The target is an aspartate/glutamate racemase family protein from Actinomycetes.

Target sequence: MGEAAAYLAQKAQGLERAGADFIACGSNTMHRVSPAIEAAVSVPFLHIVDVVAQAARRAGVGALGLLGTLPVMEAGFYQDRLASHGLSIVAPAEDDRAFVDRVIFDELTFNVFTDDSRREYVRVMHDLRDRGAEAIVLGCTEITQLVGPNDFPSLPLLDSTALHVEAIVNVSLTEK

Starting minibinder sequence: REELVRFVEEVIRLARERDPSGLAPVILGRRSDGRYVIAANPDKPPEPVAAADASEEDLRRVLQ

Structure prediction before any mutation:
Amino acid sequence: MGEAAAYLAQKAQGLERAGADFIACGSNTMHRVSPAIEAAVSVPFLHIVDVVAQAARRAGVGALGLLGTLPVMEAGFYQDRLASHGLSIVAPAEDDRAFVDRVIFDELTFNVFTDDSRREYVRVMHDLRDRGAEAIVLGCTEITQLVGPNDFPSLPLLDSTALHVEAIVNVSLTEK
Amino acid sequence: REELVRFVEEVIRLARERDPSGLAPVILGRRSDGRYVIAANPDKPPEPVAAADASEEDLRRVLQ
């Protein structure tokens, strides 16, 4: 983890030297080293969890089900950042977290989208709702290609990547 | 607006395609002249890209 933090911090400094007015990272999972990135530059870092939190507040929800890689669901950086916005997470049960992560790396990153995996994701999403989630965060880029609102209409789905892209564009269009 | 959204989405998509493990994610920023600067490869300096002029082939080259 220290090597990844140093690497991304160094790359962020390179973007700042090249004239960047803000920095964004295109990975939910690698936001776990965002403190190193933020410490390395003077320009704003557009943190994906802050963007998700703002969307949750606009939707009036306080407890968020969270699907993503194991670090996203378990490592605490997502939970801690959301807590600073007054929000909490509902993570899947341990075996379900392992399953969700395995599908990402074994199937979704290779563009494999099966009915069996979709059905199991929907089951996990129902479990999250039953355990108190008021919306579900899709915390990995590829998950939106497997499940969408038509597959699980019971709660709002917060597409973290789409929300982040919109925030990046909004900052890009904001005059200084 | 829609043009910039598609551009940023494409940058992220192509970066994931070239690094499915997620170990070297893309980072990006925007310069005051409106061009984006993108860093996806640890050994390659950031390259400015104008969203209006960037084809998929241009982005694949930048993300290399």
């Amino acid at each position: 983890m220290g090597e990844a933090a140093a690497y991304l911090a160094q790359k962020a400094q390179g973007l700042e030297r090249a004239g960047a007015d803000f920095i964004a990272c295109g990975s939910n999972t690698m936001h776990r080293v965002s403190p190193a990135i933020e410490a390395a530059v003077s320009v704003p870092f557009l943190h994906i969890v802050d963007v998700v939190a703002q969307a949750a507040r606009r939707a009036g929800v306080g407890a968020l089900g969270l699907l993503g890689t194991l670090p996203v669901m378990e490592a605490g950086f997502y939970q801690d950042r959301l807590a600073s916005h007054g929000l909490s997470i509902v993570a899947p049960a341990e075996d379900d977290r392992a399953f969700v992560d395995r599908v990402i790396f074994d199937e979704l990153t290779f563009n494999v989208f099966t009915d069996d995996s979709r059905r199991e994701y929907v089951r996990v999403m129902h479990d999250l709702r039953d355990r108190g989630a008021e919306a579900i965060v899709l915390g990995c880029t590829e998950i939106t290609q497997l499940v969408g609102p038509n597959d699980f209409p019971s709660l709002p789905l917060l597409d973290s990547t789409a929300l982040h892209v919109e925030a990046i564009v909004n900052v890009s269009l904001t005059e200084k | 607006r829609e043009e910039l959204v598609r551009f940023v989405e494409e940058v992220i998509r192509l970066a994931r395609e070239r690094d499915p493990s997620g170990l070297a994610p893309v980072i990006l920023g925007r310069r005051s002249d409106g061009r984006y600067v993108i860093a996806a490869n640890p050994d390659k300096p950031p390259e400015p890209v104008a969203a209006a002029d960037a084809s998929e082939e241009d982005l694949r080259r930048v993300l290399q």

All structures and binding effects described here come from computational prediction, not from measurement.

## Variant 1: Asn41→Ser

Binder Asn41, in a loop, only grazed target Tyr7 and Lys11. Replacing it with serine left the modelled interaction about as strong, and the starting design was retained. Ser41 made a backbone hydrogen bond to target Lys11, and binder Tyr36 settled against target Ser172, without evident benefit.

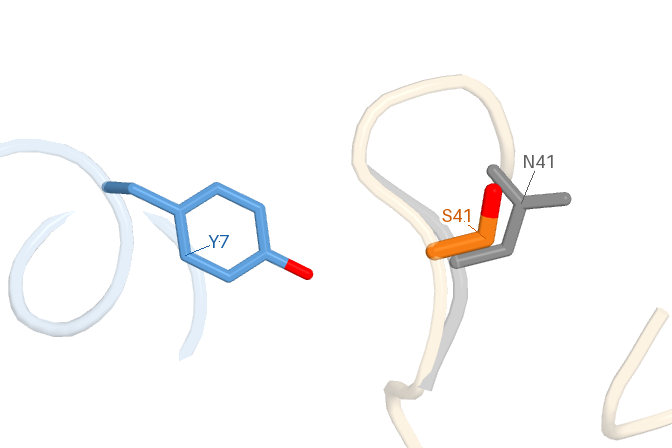
Binder Asn41→Ser near target Tyr7, with the old side chain gray, the new one orange and the target blue. Each close-up shows one of several predicted models, with close polar atoms joined by dashes; some don't hold up in repeat predictions, and the text doesn't count them.

## Variant 2: Val5→Ile

Val5, on the binder's first helix, rested against target Val165 and Val169. By the model, isoleucine made binding neither more nor less likely, and it was not kept. It touched the same valines, so its extra carbon apparently added little to an existing hydrophobic contact.

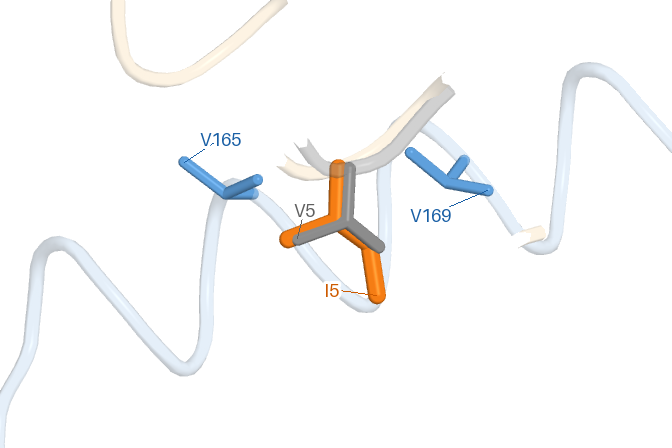
Binder Val5→Ile beside target Val165 and Val169.

## Variant 3: Val8→His, Pro25→Asp, Arg31→Leu

In the binder, helical Val8 lay against target Val165 and Ile168, and loop residue Pro25 against target Leu8, Cys25, Ser27 and Met30. Arg31, on the binder's first strand, touched target Gly19 and hydrogen-bonded to the backbone of target Ala18. The modelled interaction got weaker, and the replacements were dropped.

His8 kept its neighbors, Asp25 retained only target Met30, and Leu31 lost the hydrogen bond. Placing polar groups against largely nonpolar surfaces was a plausible cost, though no single replacement can be blamed.

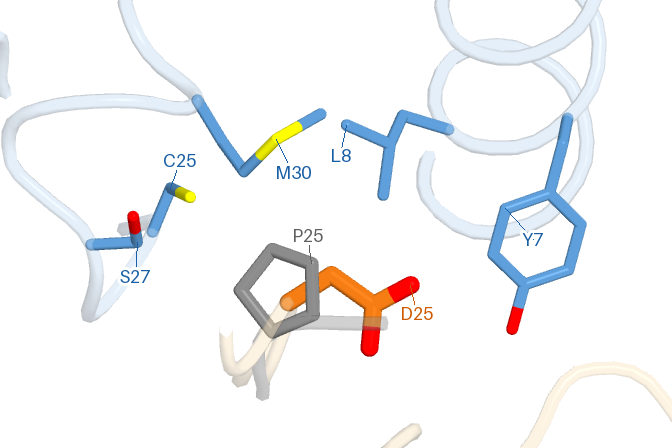
Binder Pro25→Asp with target Tyr7, Leu8, Cys25, Ser27 and Met30.

## Variant 4: Ile27→Leu

Ile27, on the binder's first strand, sat among target Leu8, Lys11, Ala12, Leu15 and Cys25. With leucine the modelled interaction got stronger, making this the best design so far.

Leu27 kept all those partners except Leu15, and binder Tyr36 gained packing against target Ser172. Leucine is the same size as isoleucine but branches farther from the backbone, so its shape probably suited this mostly hydrophobic pocket better.

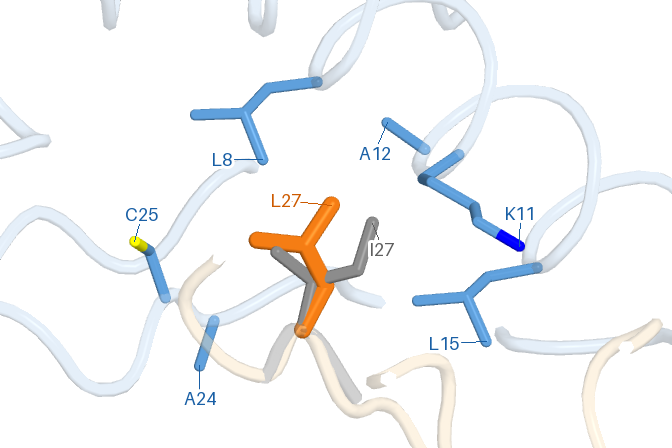
Binder Ile27→Leu among target Leu8, Lys11, Ala12, Leu15, Ala24 and Cys25.

## Variant 5: Pro46→Phe

Binder Pro46, in a loop, lay over Gly14 and Leu15 of a target helix. The phenylalanine variant was less likely to bind, by the model, and was set aside.

Phe46 lost both contacts and merely brushed target Lys11, while several contacts shifted elsewhere. Glycine leaves a shallow patch on a helix, which may accommodate a compact proline more readily than a large aromatic ring.

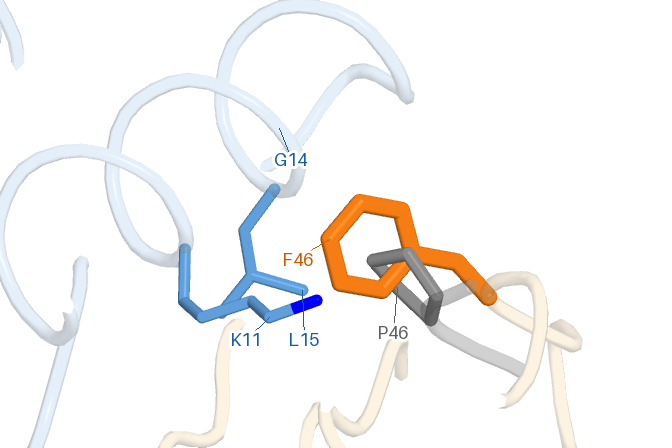
Binder Pro46→Phe near target Lys11, Gly14 and Leu15.

## Variant 6: Ser21→Arg

The binder's loop residue Ser21 had only marginal contact with target Phe105. Arginine made no real difference to the modelled interaction and was not adopted. Although arginine can lie against an aromatic ring, here it still only skimmed Phe105.

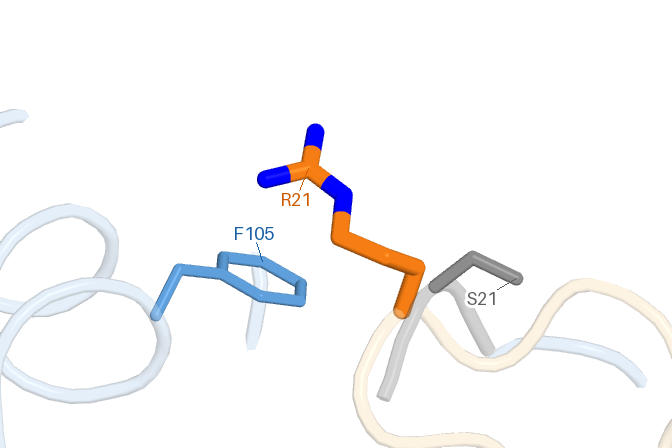
Binder Ser21→Arg beside target Phe105.

## Variant 7: Ser21→Arg, Gly22→Asp, Ala24→Arg

Within one binder loop, Ser21 grazed target Phe105, Gly22 grazed target Met30, and Ala24 rested on target Tyr7. Together the replacements strengthened the modelled interaction, and all were carried forward.

Arg21 now lay against target Phe105, while Asp22 hydrogen-bonded to target Ser27 and contacted target Met30. Arg24 scarcely reached target Tyr7. Nearby, binder Pro20 met target Thr109, and binder Pro25 lost target Cys25 and Ser27.

Aspartate offers a hydrogen-bond-accepting side chain that glycine lacks, which may have helped anchor the loop. Since Ser21→Arg alone had changed little, the gain seemed to need at least one of its companions.

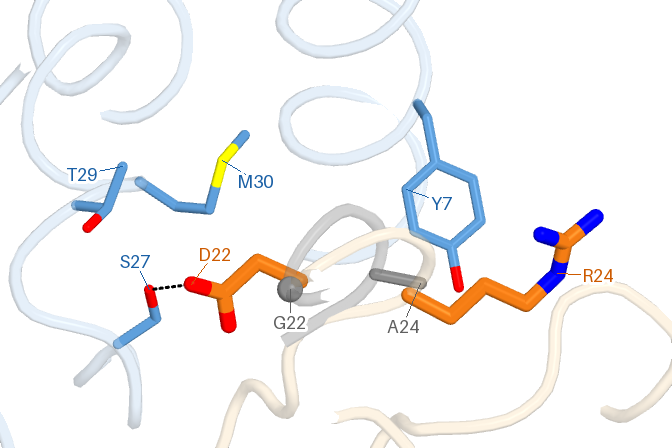
Binder Gly22→Asp and Ala24→Arg with target Tyr7, Ser27, Thr29 and Met30.

## Variant 8: Pro25→Val, Leu28→Phe, Asn41→Asp

Binder Pro25 touched target Leu8 and Met30. On the binder's first strand, Leu28 paired backbones with target Ala24, while binder Asn41 by now had a backbone hydrogen bond to target Lys11. The modelled interaction became far weaker, and the variant was discarded.

Phe28 preserved the pairing and reached target Ile168, but Val25 only brushed target Lys11, and Asp41 had no stable partner. Binder Asp22 also lost target Ser27 and Met30. Proline restricts the backbone, so removing it may have loosened that loop, although its effect was not isolated.

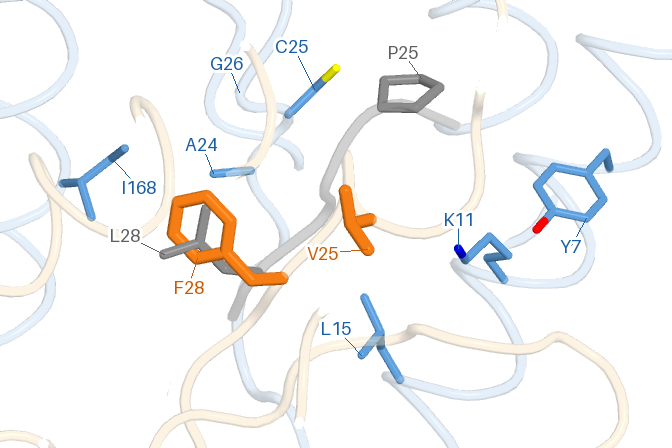
Binder Leu28→Phe and Pro25→Val with target Tyr7, Lys11, Leu15, Ala24, Cys25, Gly26 and Ile168.

## Variant 9: Arg21→Ser, Leu27→Ile, Ser32→Asp

Binder Arg21 lay on target Phe105, binder Leu27 occupied the hydrophobic pocket, and the binder's loop residue Ser32 skimmed target Gly19 and Asp21. Binding became less likely, by the model, so none of the replacements stayed.

Ser21 largely lost its contact. Ile27 left target Leu8, Lys11 and Cys25 and met target Ile23 and Ile37. Asp32 formed a salt bridge with target Lys176 but sat near the negative charge of target Asp21. Undoing the favorable leucine probably contributed, perhaps alongside charge repulsion.

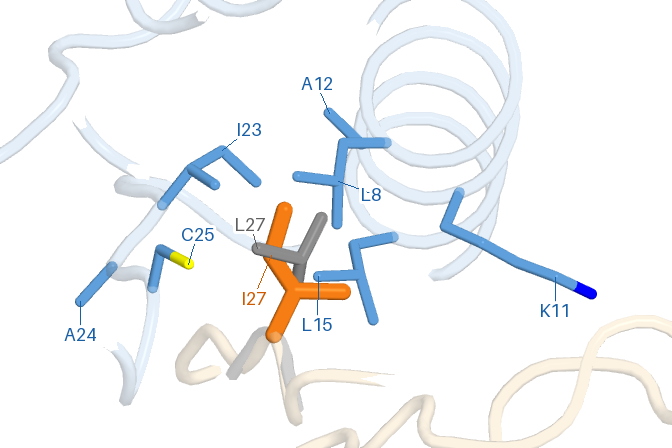
Binder Leu27→Ile among target Leu8, Lys11, Ala12, Leu15, Ile23, Ala24 and Cys25.

## Variant 10: Val5→Ile

In the best design so far, binder Val5 touched only target Val169. The modelled interaction held steady with isoleucine, and valine remained. Ile5 reached target Val165 as well, a reminder that an added contact need not improve predicted binding.

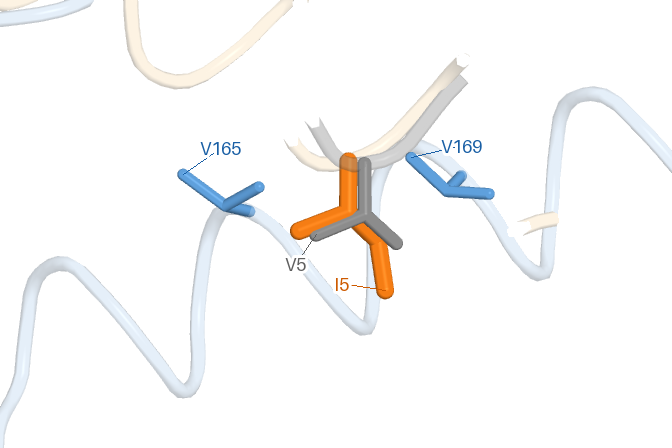
Binder Val5→Ile next to target Val165 and Val169.

## Variant 11: Arg35→Met, Pro48→Val, Ala50→Leu

Arg35 on the binder's second strand, Pro48 on its third and Ala50 in the following loop had no stable contact with the target. The modelled interaction grew stronger, and this became the best design so far.

None of the new residues engaged the target either, so the contacts do not explain the gain. Valine generally suits a strand better than proline, and the replacements may have steadied the binder's own fold, but their separate contributions are unknown.

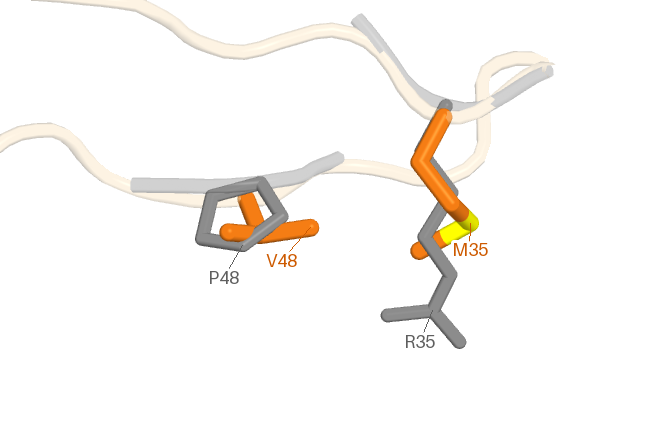
Binder Arg35→Met and Pro48→Val, with no target residue near enough to draw.

## Variant 12: Pro42→Ser

Binder Pro42, in a loop, rested on target Tyr7 and had a backbone hydrogen bond to target Lys11. Serine weakened the modelled interaction and was rejected.

Ser42 kept both contacts, although binder Asp22 lost its packing against target Met30. The local contacts offer no explanation; a more flexible loop is one possibility.

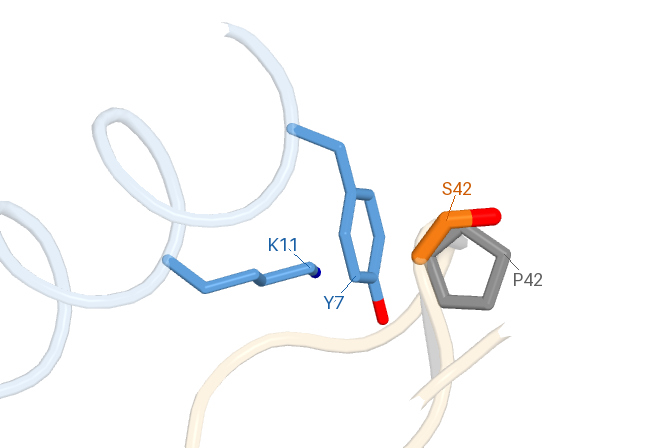
Binder Pro42→Ser beside target Tyr7 and Lys11.

## Variant 13: Arg18→Phe, Pro42→Ser, Asp53→Glu

Binder Pro42 contacted target Tyr7 and Lys11, whereas the binder's helical Arg18 and loop residue Asp53 had no lasting target partners. By the model, this variant was about as likely to bind as the best design so far, which stayed in place.

Ser42 kept the backbone bond but lost target Tyr7, and Phe18 and Glu53 stayed off the interface. Binder Val8, Ile12 and Asp22 gained contacts with target Val169, Gly26 and Thr29, respectively. The accompanying replacements may have indirectly offset serine's cost. Binder Asp22 again lost target Met30, so that loss alone did not dictate the outcome.

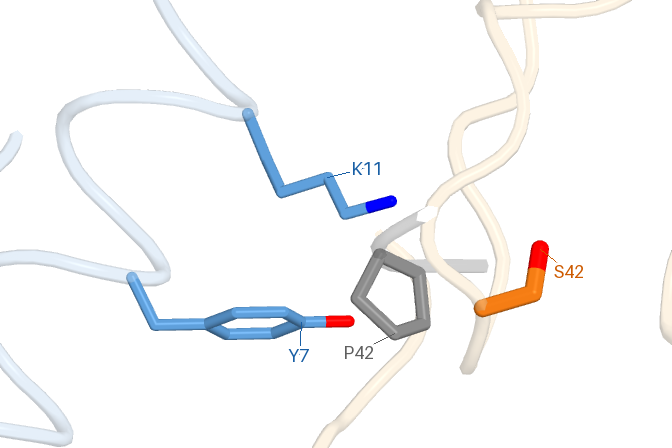
Binder Pro42→Ser with target Tyr7 and Lys11.

## Variant 14: Ala40→Gly

Ala40, in a binder loop, made only glancing contact with target Tyr7. The modelled interaction was weaker with glycine, so alanine stayed.

Gly40 had no stable target contact. Binder Leu28 and Arg31 lost packing against target Ala24 and Ala18, respectively, amid other shifts. Glycine's backbone freedom may have unsettled the surrounding structure, which would explain how a residue with so little contact could matter.

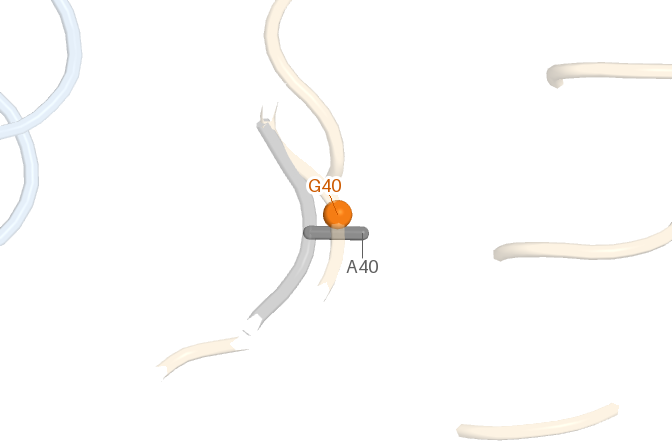
Binder Ala40→Gly, with no target residue close enough to show.

## Variant 15: Arg1→Glu, Ser32→Gly, Pro42→His

The binder's terminal Arg1 formed a salt bridge with target Glu166, hydrogen-bonded to target Asn170 and lay along target Val169 and Leu173. Binder Ser32 grazed target Gly19 and Asp21, and binder Pro42 contacted target Tyr7 and Lys11. The model made this combination far less likely to bind, and it was dropped.

Glu1 retained only target Leu173, Gly32 had no stable partner, and His42 kept target Tyr7 but lost the backbone bond. Reversing the charge beside target Glu166 was a likely cost, though both loop replacements could have contributed.

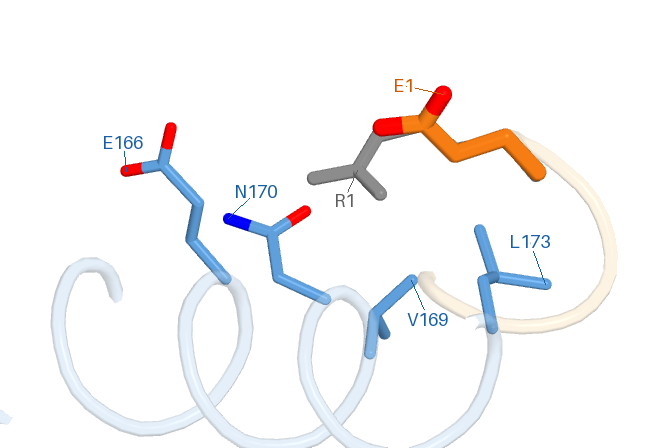
Binder Arg1→Glu with target Glu166, Val169, Asn170 and Leu173.

## Variant 16: Asp58→Gln

Asp58, on the binder's second helix, made no consistent contact with the target. The modelled interaction was essentially unchanged, and glutamine was not retained. Gln58 also stayed off the interface, suggesting that this charge mattered little.

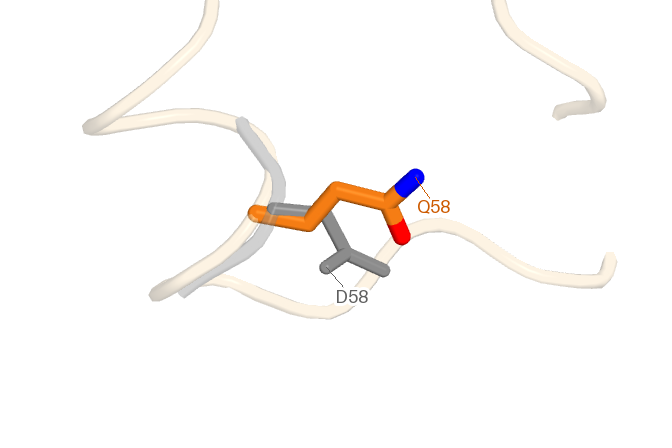
Binder Asp58→Gln, with no target residue within drawing range.

## Variant 17: Asp22→Glu, Arg30→Asp, Tyr36→Phe

Binder Asp22 engaged target Ser27 and Met30. Arg30, on the binder's first strand, paired backbones with target Asp21, lay against target Phe22 and Ser172, and hydrogen-bonded to the latter's backbone. Tyr36, on the binder's second strand, also hydrogen-bonded to target Ser172. This variant was much less likely to bind, by the model, and was not kept.

The binder could not be placed reliably on the target, so its new contacts are unknown. Asp30 may have been repelled by target Asp21, phenylalanine lacks tyrosine's hydroxyl, and the longer Glu22 may have fitted poorly. These possible costs cannot be separated.

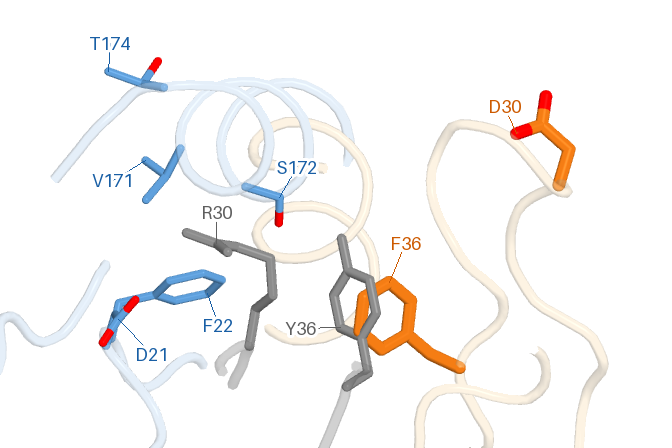
Binder Arg30→Asp and Tyr36→Phe, overlaid on the earlier design's pose, with target Asp21, Phe22, Val171, Ser172 and Thr174.

## Variant 18: Val62→Ile

Val62, on the binder's second helix, had no regular target partner. Isoleucine neither strengthened nor weakened the modelled interaction appreciably, and valine stayed. Ile62 found no partner either, consistent with a conservative replacement outside the interface.

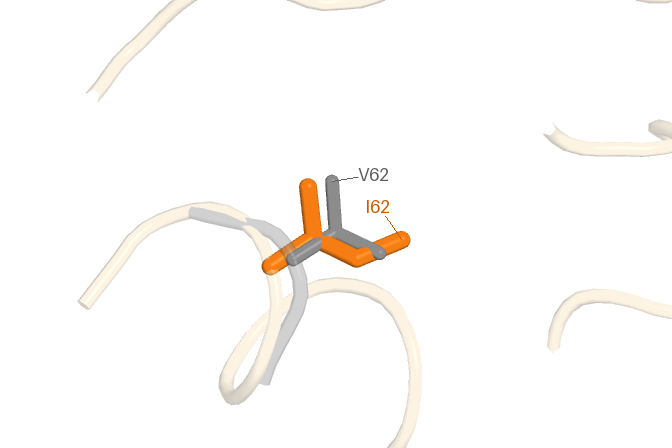
Binder Val62→Ile, with no target residue near enough to appear.

## The best design overall

Variant 11 was the best overall, carrying Ser21→Arg, Gly22→Asp, Ala24→Arg, Ile27→Leu, Arg35→Met, Pro48→Val and Ala50→Leu. Its modelled interaction was far stronger than the starting design's, and its interface was predicted with confidence.

Final sequence: REELVRFVEEVIRLARERDPRDLRPVLLGRRSDGMYVIAANPDKPPEVVLAADASEEDLRRVLQ

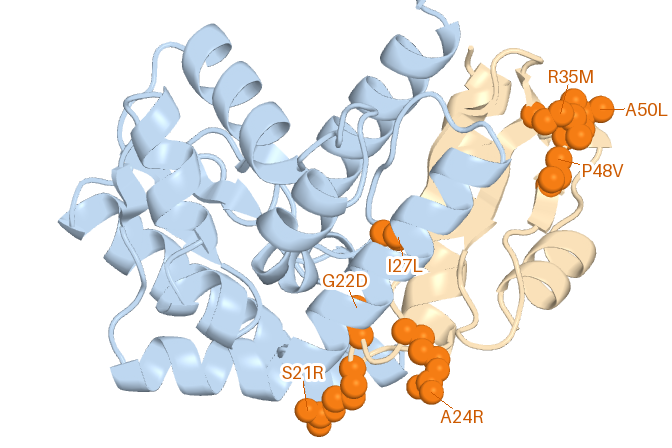
The whole final complex, with the target pale blue, the binder pale orange and side chains that differ from the start as orange spheres.

## What this target wants from a binder

The predictions favor a binder whose backbone at positions 26, 28 and 30 pairs with target Gly26, Ala24 and Asp21, flanked by nonpolar packing. Binder position 27 did better with leucine than isoleucine in the pocket around target Leu8, Ala12 and Cys25. Binder Leu4, Val5 and Val8 supplied aliphatic cover for target Val165, Ile168, Val169 and Leu173, while the compact binder residues Val37, Ala39 and Pro46 covered target Leu15.

Around this core, the predictions favor matched polar groups: binder Arg1 by target Glu166, binder Arg16 by target Glu142, and binder Arg30 and Tyr36 by target Ser172. Binder Arg21, Asp22 and Arg24, in the loop facing target Phe105 and Ser27, are supported only as a set, as are binder Met35, Val48 and Leu50 outside the interface.

Single replacements in the binder argue against phenylalanine at 46, glycine at 40 and, depending on context, serine at 42. Combined replacements suggest, less directly, keeping Pro25 and avoiding acidic side chains at binder positions 1, 30 and 32, near the target's own acids. Extra bulk at binder position 5 and the replacements tried on its second helix brought no predicted benefit.